# Design review: a minibinder against chromate resistance protein

The target is a chromate resistance protein from the Terrabacteria group.

Target sequence: MLFAGRWCADPPHHHDMAVWEKTEVKWVTRQRPKTDRIACPWLIRRFIDPAADILYVPHDQVLATADRYGAHSFDAPGAEYTHRAAKCSFEVLLEEFGLSRDPALVRLAAIVHAADVADDLHTDPLGAGLLAIGEGGLAVESDDLRLLEKGSFIYDALYAWCQQAVAPPSQSATGDV

Starting binder sequence: QESKIEEIKKEENRILKRIKRKIQKILIRLLAEMMYEDDPEIRKRKQKKIEKLIKILEEIDKLIQ

The two are predicted to dock like this:
């Protein structure tokens, strides 16, 4: 049985939520999230800004909403944290916040990249599965914040799987395939 | 004249919000770094910077209308 937070890379030092809440930071992206727009808020809330307030808005309103509310924009044209060269928005966030030091996040980023970047779907065998989950999620949940809540469990589970996948084999279990 | 004053205020608010976002990015990065920083001297310096940035954000919020 998993305890909350133990299978995520819990930090050794914590600020209390009152400190985080003083940031009053909003993060905004395009509505109807499928892959990167679930993965990124998951990453933000778990590893960057536990108090993050996530806003999903119509495609053409992201930058205006960011300006109106002083929000950080992501995964939209012209956004602060969005696709750069060959990297998806998830990979950009990893780089910007120094999270590439976590090999499980790097492993997860490859899966997210494959699911999000159509020409690179073949680059990770788990990409097609994650894409299918993202497409299916849009069909079964019309409220984007509830979709993020439900998708967050999927990413918690996938991150935990990535932690085992990158663990040294001799430390995981003797004789496992 | 009043229309020009309203336009100046709107431009000031846009600039202040842009500055706020930049300061918030720095603050979030420091808070995230502090979760994993074990050196007590570095933690002390970063904590002082965090407190200063929070005060600056509070002052910016007073200026935004």
């Amino acid at each position: 049985m998993l305890f909350a937070g133990r299978w995520c890379a819990d930090p050794p030092h914590h600020h209390d939520m009152a400190v985080w809440e003083k940031t009053e930071v909003k993060w905004v992206t395009r509505q109807r999230p499928k892959t990167d727009r679930i993965a990124c808020p998951w990453l933000i809330r778990r590893f960057i800004d536990p108090a993050a307030d996530i806003l999903y808005v119509p495609h053409d309103q992201v930058l205006a909403t960011a300006d109106r509310y002083g929000a950080h924009s992501f995964d939209a044209p012209g956004a602060e944290y969005t696709h750069r060269a060959a990297k998806c928005s998830f990979e950009v966030l990893l780089e910007e916040f120094g999270l590439s030091r976590d090999p499980a996040l790097v492993r997860l980023a490859a899966i997210v990249h494959a699911a999000d970047v159509a020409d690179d779907l073949h680059t990770d065998p788990l990409g097609a599965g994650l894409l299918a989950i993202g497409e299916g999620g849009l069909a079964v949940e019309s409220d984007d914040l509830r979709l993020l809540e439900k998708g967050s469990f999927i990413y918690d589970a996938l991150y935990a799987w990535c932690q085992q996948a990158v663990a040294p084999p001799s430390q995981s279990a003797t004789g496992d395939v | 004249q009043e229309s020009k004053i309203e336009e100046i205020k709107k431009e000031e608010n846009r600039i202040l919000k842009r500055i706020k976002r930049k300061i918030q990015k720095i603050l979030i990065r420091l808070l995230a770094e502090m979760m994993y920083e074990d050196d007590p001297e570095i933690r002390k310096r970063k904590q002082k910077k965090i407190e200063k940035l929070i005060k600056i954000l509070e002052e910016i919020d007073k200026l935004i209308q």

All structures and binding outcomes here are computed predictions, and none comes from an experiment.

## Trial 1: Ala32→Ile

Ala32, in the binder's first helix, becomes isoleucine. The starting design has no reliable placement on the target, so alanine has no contacts to assign. The variant scores far above it and becomes the incumbent. Ile32 rests against target Ile48 and Phe97, suggesting that its larger, branched side chain anchors the helix on a hydrophobic patch that a methyl group cannot fill.

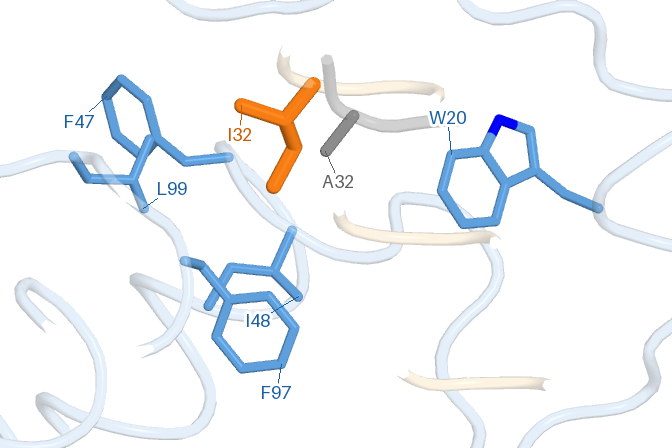
Ala32→Ile, with the old side chain in gray, the new one in orange and target residues, including Ile48 and Phe97, in blue. Each close-up shows one of several predicted models, with close polar atoms joined by dashes; the description keeps to bonds found in a majority of the models.

## Trial 2: Asp61→Val

In the binder's second helix, valine replaces Asp61, which has no consistent contact with the target. The result scores far below the incumbent and is dropped. Valine finds no steady partner either, although binder Leu57 now meets target Thr23. The contacts do not explain the loss; valine's low helix propensity may contribute.

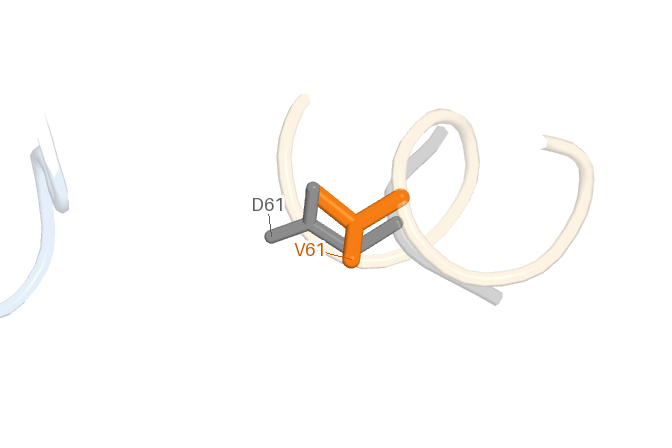
Asp61→Val, with no target residue near enough to show.

## Trial 3: Arg21→Val

Binder Arg21 hydrogen-bonds to the backbone of target Ala66 and lies along the target loop of Gly70, Ala71 and His72. With valine here, the design scores below the incumbent, so arginine stays. Val21 still touches Gly70 and His72 but loses Ala71 and the hydrogen bond. The site probably rewards arginine's reach and polar tip.

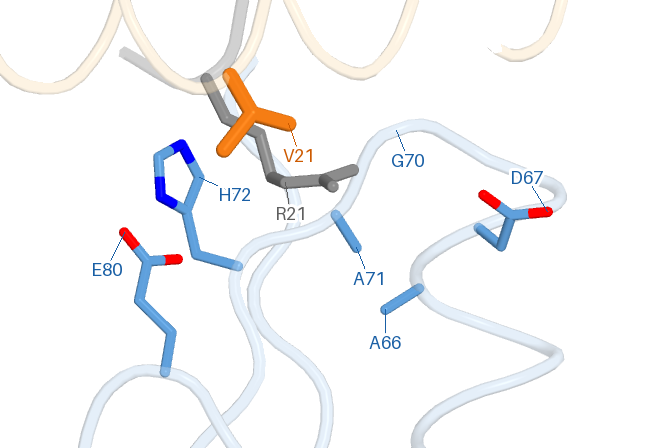
Arg21→Val beside target Ala66, Gly70, Ala71 and His72.

## Trial 4: Leu31→Val

Binder Leu31, which sits against target Val19 and Trp20, is shortened to valine. The variant scores about level with the incumbent and is not adopted. Val31 keeps Trp20 and gives up Val19, while binder Arg14 loses its salt bridge to target Asp67. Neither lost interaction appears essential.

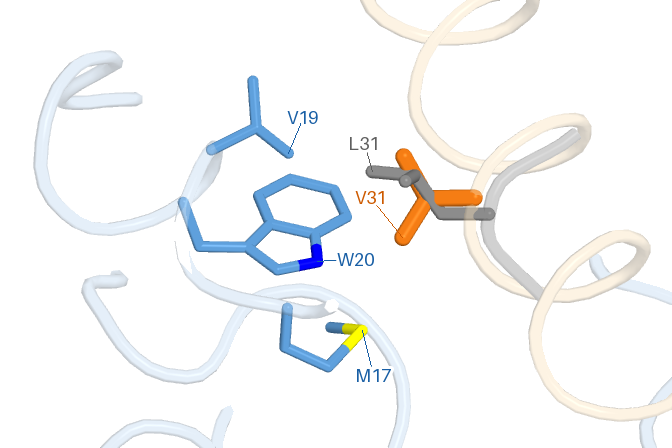
Leu31→Val near target Met17, Val19 and Trp20.

## Trial 5: Leu27→Arg

Arginine takes the place of binder Leu27, which only grazes target Thr23. This scores far below the incumbent, and leucine remains. Arg27 makes fuller contact with Thr23, but binder Gln24 loses its hydrogen bonds to target His72 and the Thr23 backbone. A long, charged side chain here may disturb the fit of the neighboring helical turn.

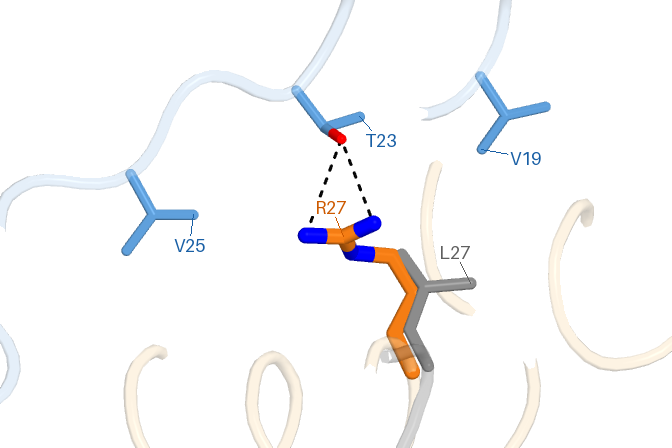
Leu27→Arg with target Val19, Thr23 and Val25.

## Trial 6: Lys25→Arg

Binder Lys25 lies against target Tyr81 and Phe97 and forms a salt bridge with target Glu96. Its replacement by arginine scores below the incumbent and is set aside. Arg25 retains only Phe97, and the bridge from binder Arg14 to target Asp67 also disappears. Since the charge is unchanged, the likely problem is how the broad guanidinium group fits.

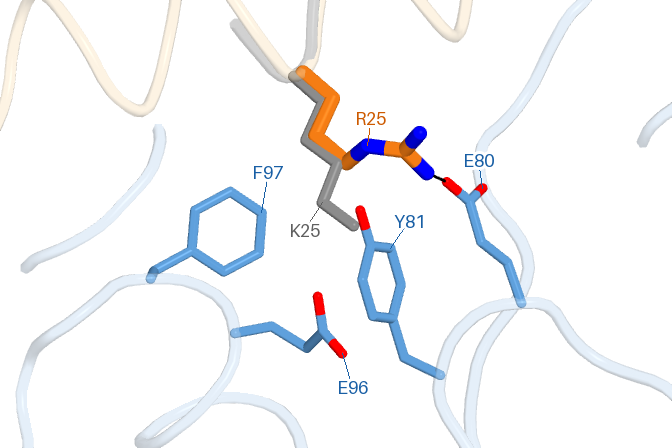
Lys25→Arg among target Tyr81, Glu96 and Phe97.

## Trial 7: Tyr36→Leu

Binder Tyr36, which leans on target Arg101 at the end of the binder's first helix, becomes leucine. The design scores far below the incumbent and is discarded. It no longer has a dependable placement on the target, so no new contacts can be read. An aromatic ring can pair favorably with arginine, and leucine may be a poor substitute beside that charge.

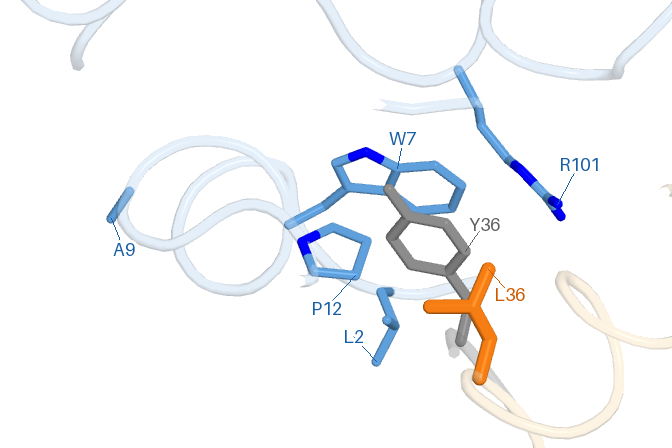
Tyr36→Leu with target Trp7, Pro12 and Arg101.

## Trial 8: Arg14→Gln

Glutamine replaces binder Arg14, which touches target Asp67 and forms a salt bridge with it. The two designs score about the same, and the incumbent stands. Gln14 has no persistent partner, but binder Arg21 now bridges to Asp67 and binder Met35 settles against target His13. The original bridge may be dispensable, or these new contacts may compensate.

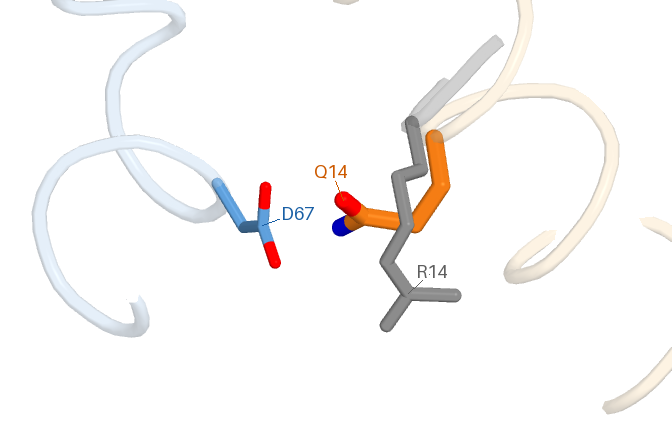
Arg14→Gln beside target Asp67.

## Trial 9: Met35→Arg

Binder Met35, in slight contact with target Pro12 and His13, is changed to arginine. This version scores above the incumbent and succeeds it, carrying Ile32 along. Arg35 hydrogen-bonds to the backbone of target Phe47. The gain plausibly comes from exchanging a marginal contact for a directed bond that methionine's side chain cannot donate.

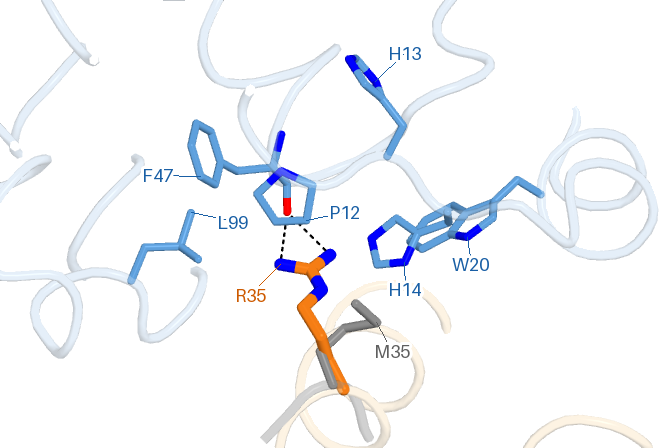
Met35→Arg near target Pro12, His13 and Phe47.

## Trial 10: Arg29→Leu

Binder Arg29 engages target Glu96 through a salt bridge and a backbone hydrogen bond, and also touches target Phe97. Leucine in its place scores roughly even with the incumbent, which is retained. Leu29 keeps only the Phe97 contact. Nonpolar packing may be enough here, perhaps because exposed polar bonds gain little in competition with water.

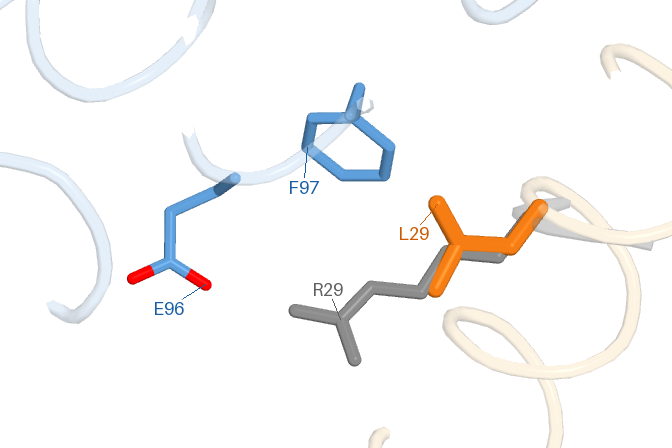
Arg29→Leu next to target Glu96 and Phe97.

## Trial 11: Ile32→Glu

Binder Ile32, seated on target Ile48 and Phe97, becomes glutamate. Scoring far below the incumbent, the variant is rejected. The prediction no longer settles on a trustworthy bound arrangement. Burying a carboxylate against these nonpolar residues would be costly, and together with the alanine result this points to a need for hydrophobic bulk.

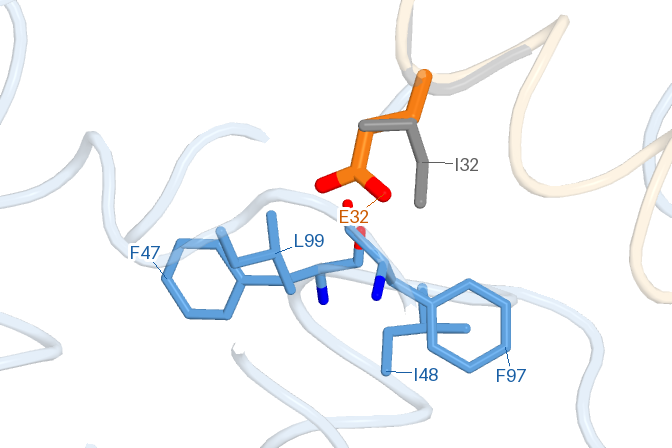
Ile32→Glu, with the variant overlaid on the earlier design's pose, near target Ile48 and Phe97.

## Trial 12: Arg14→His

Histidine is tried at binder Arg14, the salt-bridge partner of target Asp67. It scores on a par with the incumbent, and arginine is kept. His14 merely brushes Asp67. As with glutamine, losing the bridge has little effect, which suggests that this position adds little to predicted binding.

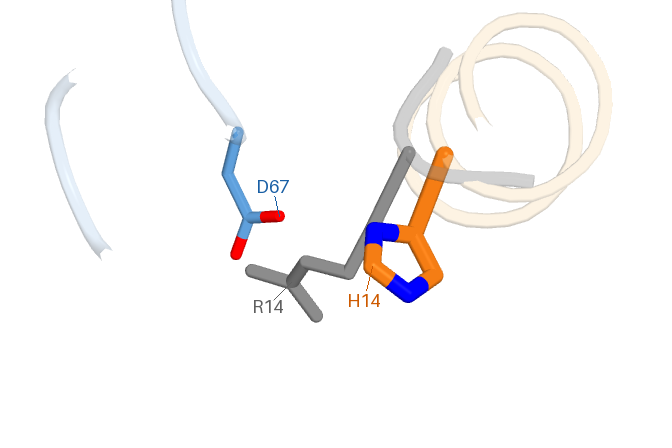
Arg14→His beside target Asp67.

## Trial 13: Lys17→Asp

Binder Lys17 hydrogen-bonds to the backbones of target Asp67 and Arg68 and rests on target Arg68 and Gly70. An aspartate here scores far below the incumbent and goes no further. Asp17 loses the hydrogen bonds and only skims Arg68 and Gly70. Elsewhere, binder Arg35 gains contact with target Trp7, binder Ile54 leaves target Lys22, and binder Asp61 is no longer near the like charge of target Glu24. The backbone carbonyls at this end of a target helix probably favor a long, positive donor and repel a short acid.

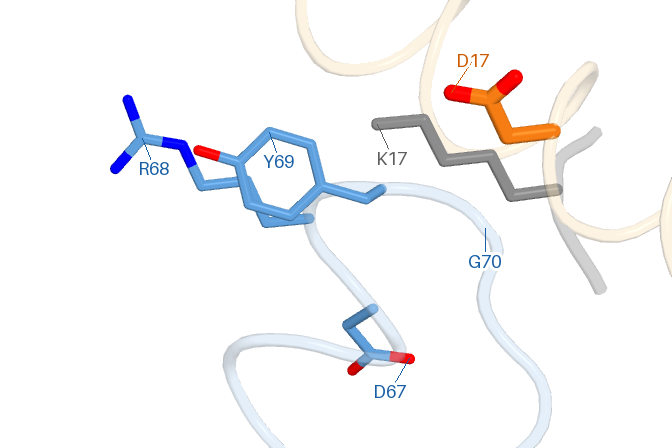
Lys17→Asp with target Asp67, Arg68, Tyr69 and Gly70.

## Trial 14: Tyr36→Asp

Aspartate replaces binder Tyr36, removing the ring that lies against target Arg101. The variant scores below the incumbent, so tyrosine stays. Despite its opposite charge, Asp36 forms no lasting contact with Arg101 or any other target residue. With leucine also falling short, the ring's reach and flat surface seem to be what counts.

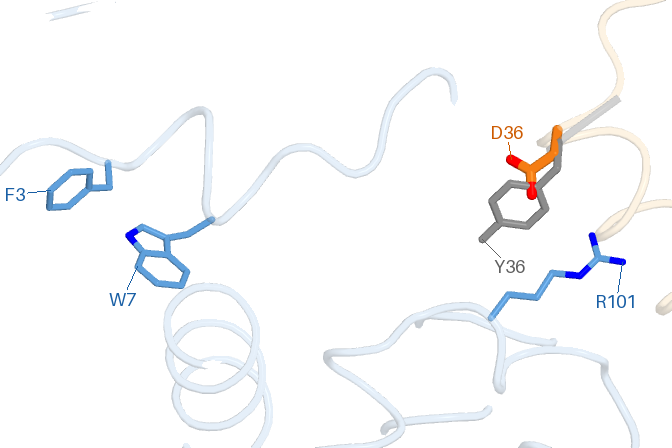
Tyr36→Asp near target Phe3, Trp7 and Arg101.

## Trial 15: Lys25→His

Binder Lys25, which contacts target Tyr81 and Phe97 and pairs with the charge of target Glu96, becomes histidine. The design scores above the incumbent and takes over, with Ile32 and Arg35 retained. His25 nestles against all three residues and hydrogen-bonds to Tyr81 and the Glu96 backbone. Meanwhile, binder Gln24 loses its bond to the target Thr23 backbone, binder Ile54 leaves target Lys22, and binder Asp61 no longer sits near the like-charged target Glu24. A compact polar ring appears to suit this aromatic site better than lysine or arginine, though relief of that repulsion could also help.

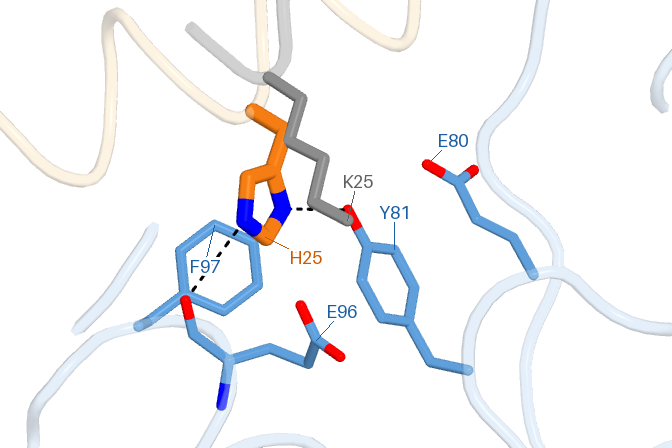
Lys25→His among target Tyr81, Glu96 and Phe97.

## Trial 16: Lys20→Phe

Phenylalanine replaces binder Lys20, which has no regular partner on the target. This scores far below the incumbent and is not kept. Phe20 meets target Thr23, while binder Arg21 loses its hydrogen bond to the target Ala66 backbone. As with Leu27→Arg, added bulk near Thr23 may shift the helix away from more useful interactions.

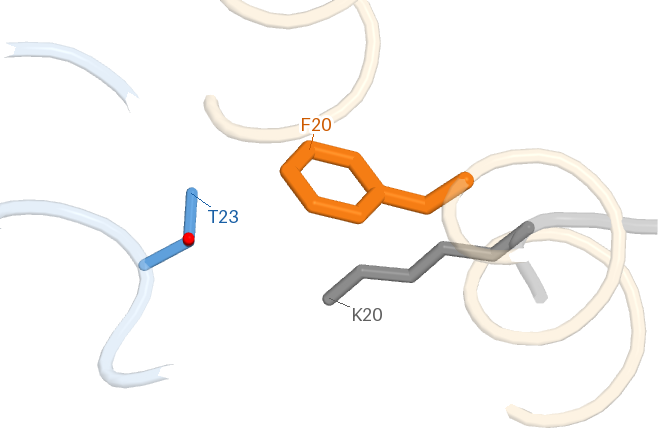
Lys20→Phe beside target Thr23.

## Trial 17: Lys17→Arg

Binder Lys17, now touching target Gly70 and bonded to the backbones of target Asp67 and Arg68, becomes arginine. The variant scores about level with the incumbent, which holds its place. Arg17 keeps the Asp67 bond and lies against Arg68 and Gly70, without the Arg68 bond. Either long, positive donor seems to serve.

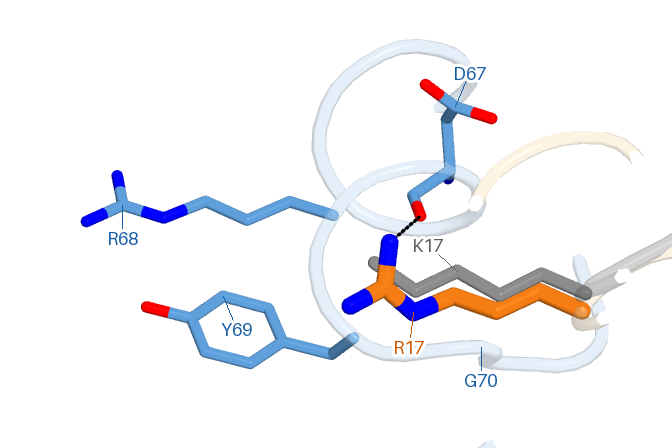
Lys17→Arg with target Asp67, Arg68, Tyr69 and Gly70.

## The final design: Lys25→His/Ala32→Ile/Met35→Arg

The best design overall is the incumbent from trial 15. It scores far above the start and has a confidently predicted interface along the binder's first helix.

Final binder sequence: QESKIEEIKKEENRILKRIKRKIQHILIRLLIEMRYEDDPEIRKRKQKKIEKLIKILEEIDKLIQ

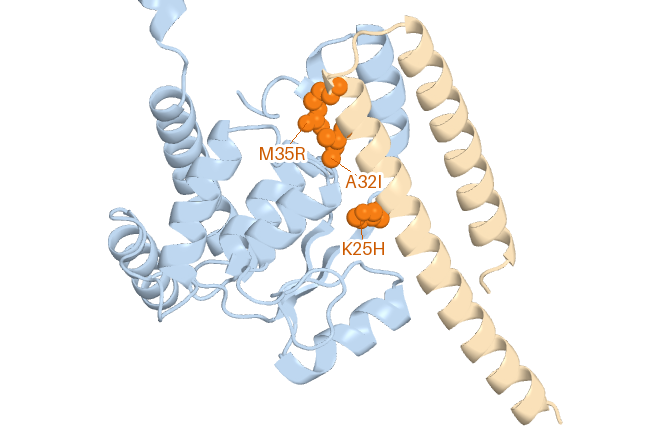
The final complex, with the target in pale blue, the binder in pale orange and the side chains of Lys25→His/Ala32→Ile/Met35→Arg as orange spheres.

## What this target wants from a binder

The predictions favor a helix with a hydrophobic center. Binder Ile32 and Ile28 cover target Ile48 and Phe97, while binder Leu27 and Leu31 meet target Trp20. Position 32 gives the clearest evidence for a sizable nonpolar side chain, and position 31 tolerates valine. The role of Ile28 rests on the modelled structure alone.

Around that center, the predictions favor hydrogen-bonding side chains, especially those reaching the target's backbone. On the binder, that means lysine or arginine at 17 and arginine at 21 for the target stretch from Ala66 to Arg68, and arginine at 35 for target Phe47. Binder Gln24, never itself replaced, bonds to target His72. Rings do best at binder positions 25 and 36: histidine by target Tyr81 and Phe97, and tyrosine against target Arg101. Binder positions 14 and 29 are more permissive, giving up salt bridges at little predicted cost.

The predictions disfavor acids at binder positions 17, 32 and 36, valine at 21, arginine at 25 and leucine at 36. They also disfavor binder Phe20, Arg27 and Val61, each of which comes with new packing against target Thr23 and a large loss, though that contact is not shown to be the cause. An added contact need not improve predicted binding, and a residue with no steady contact is not necessarily free to change.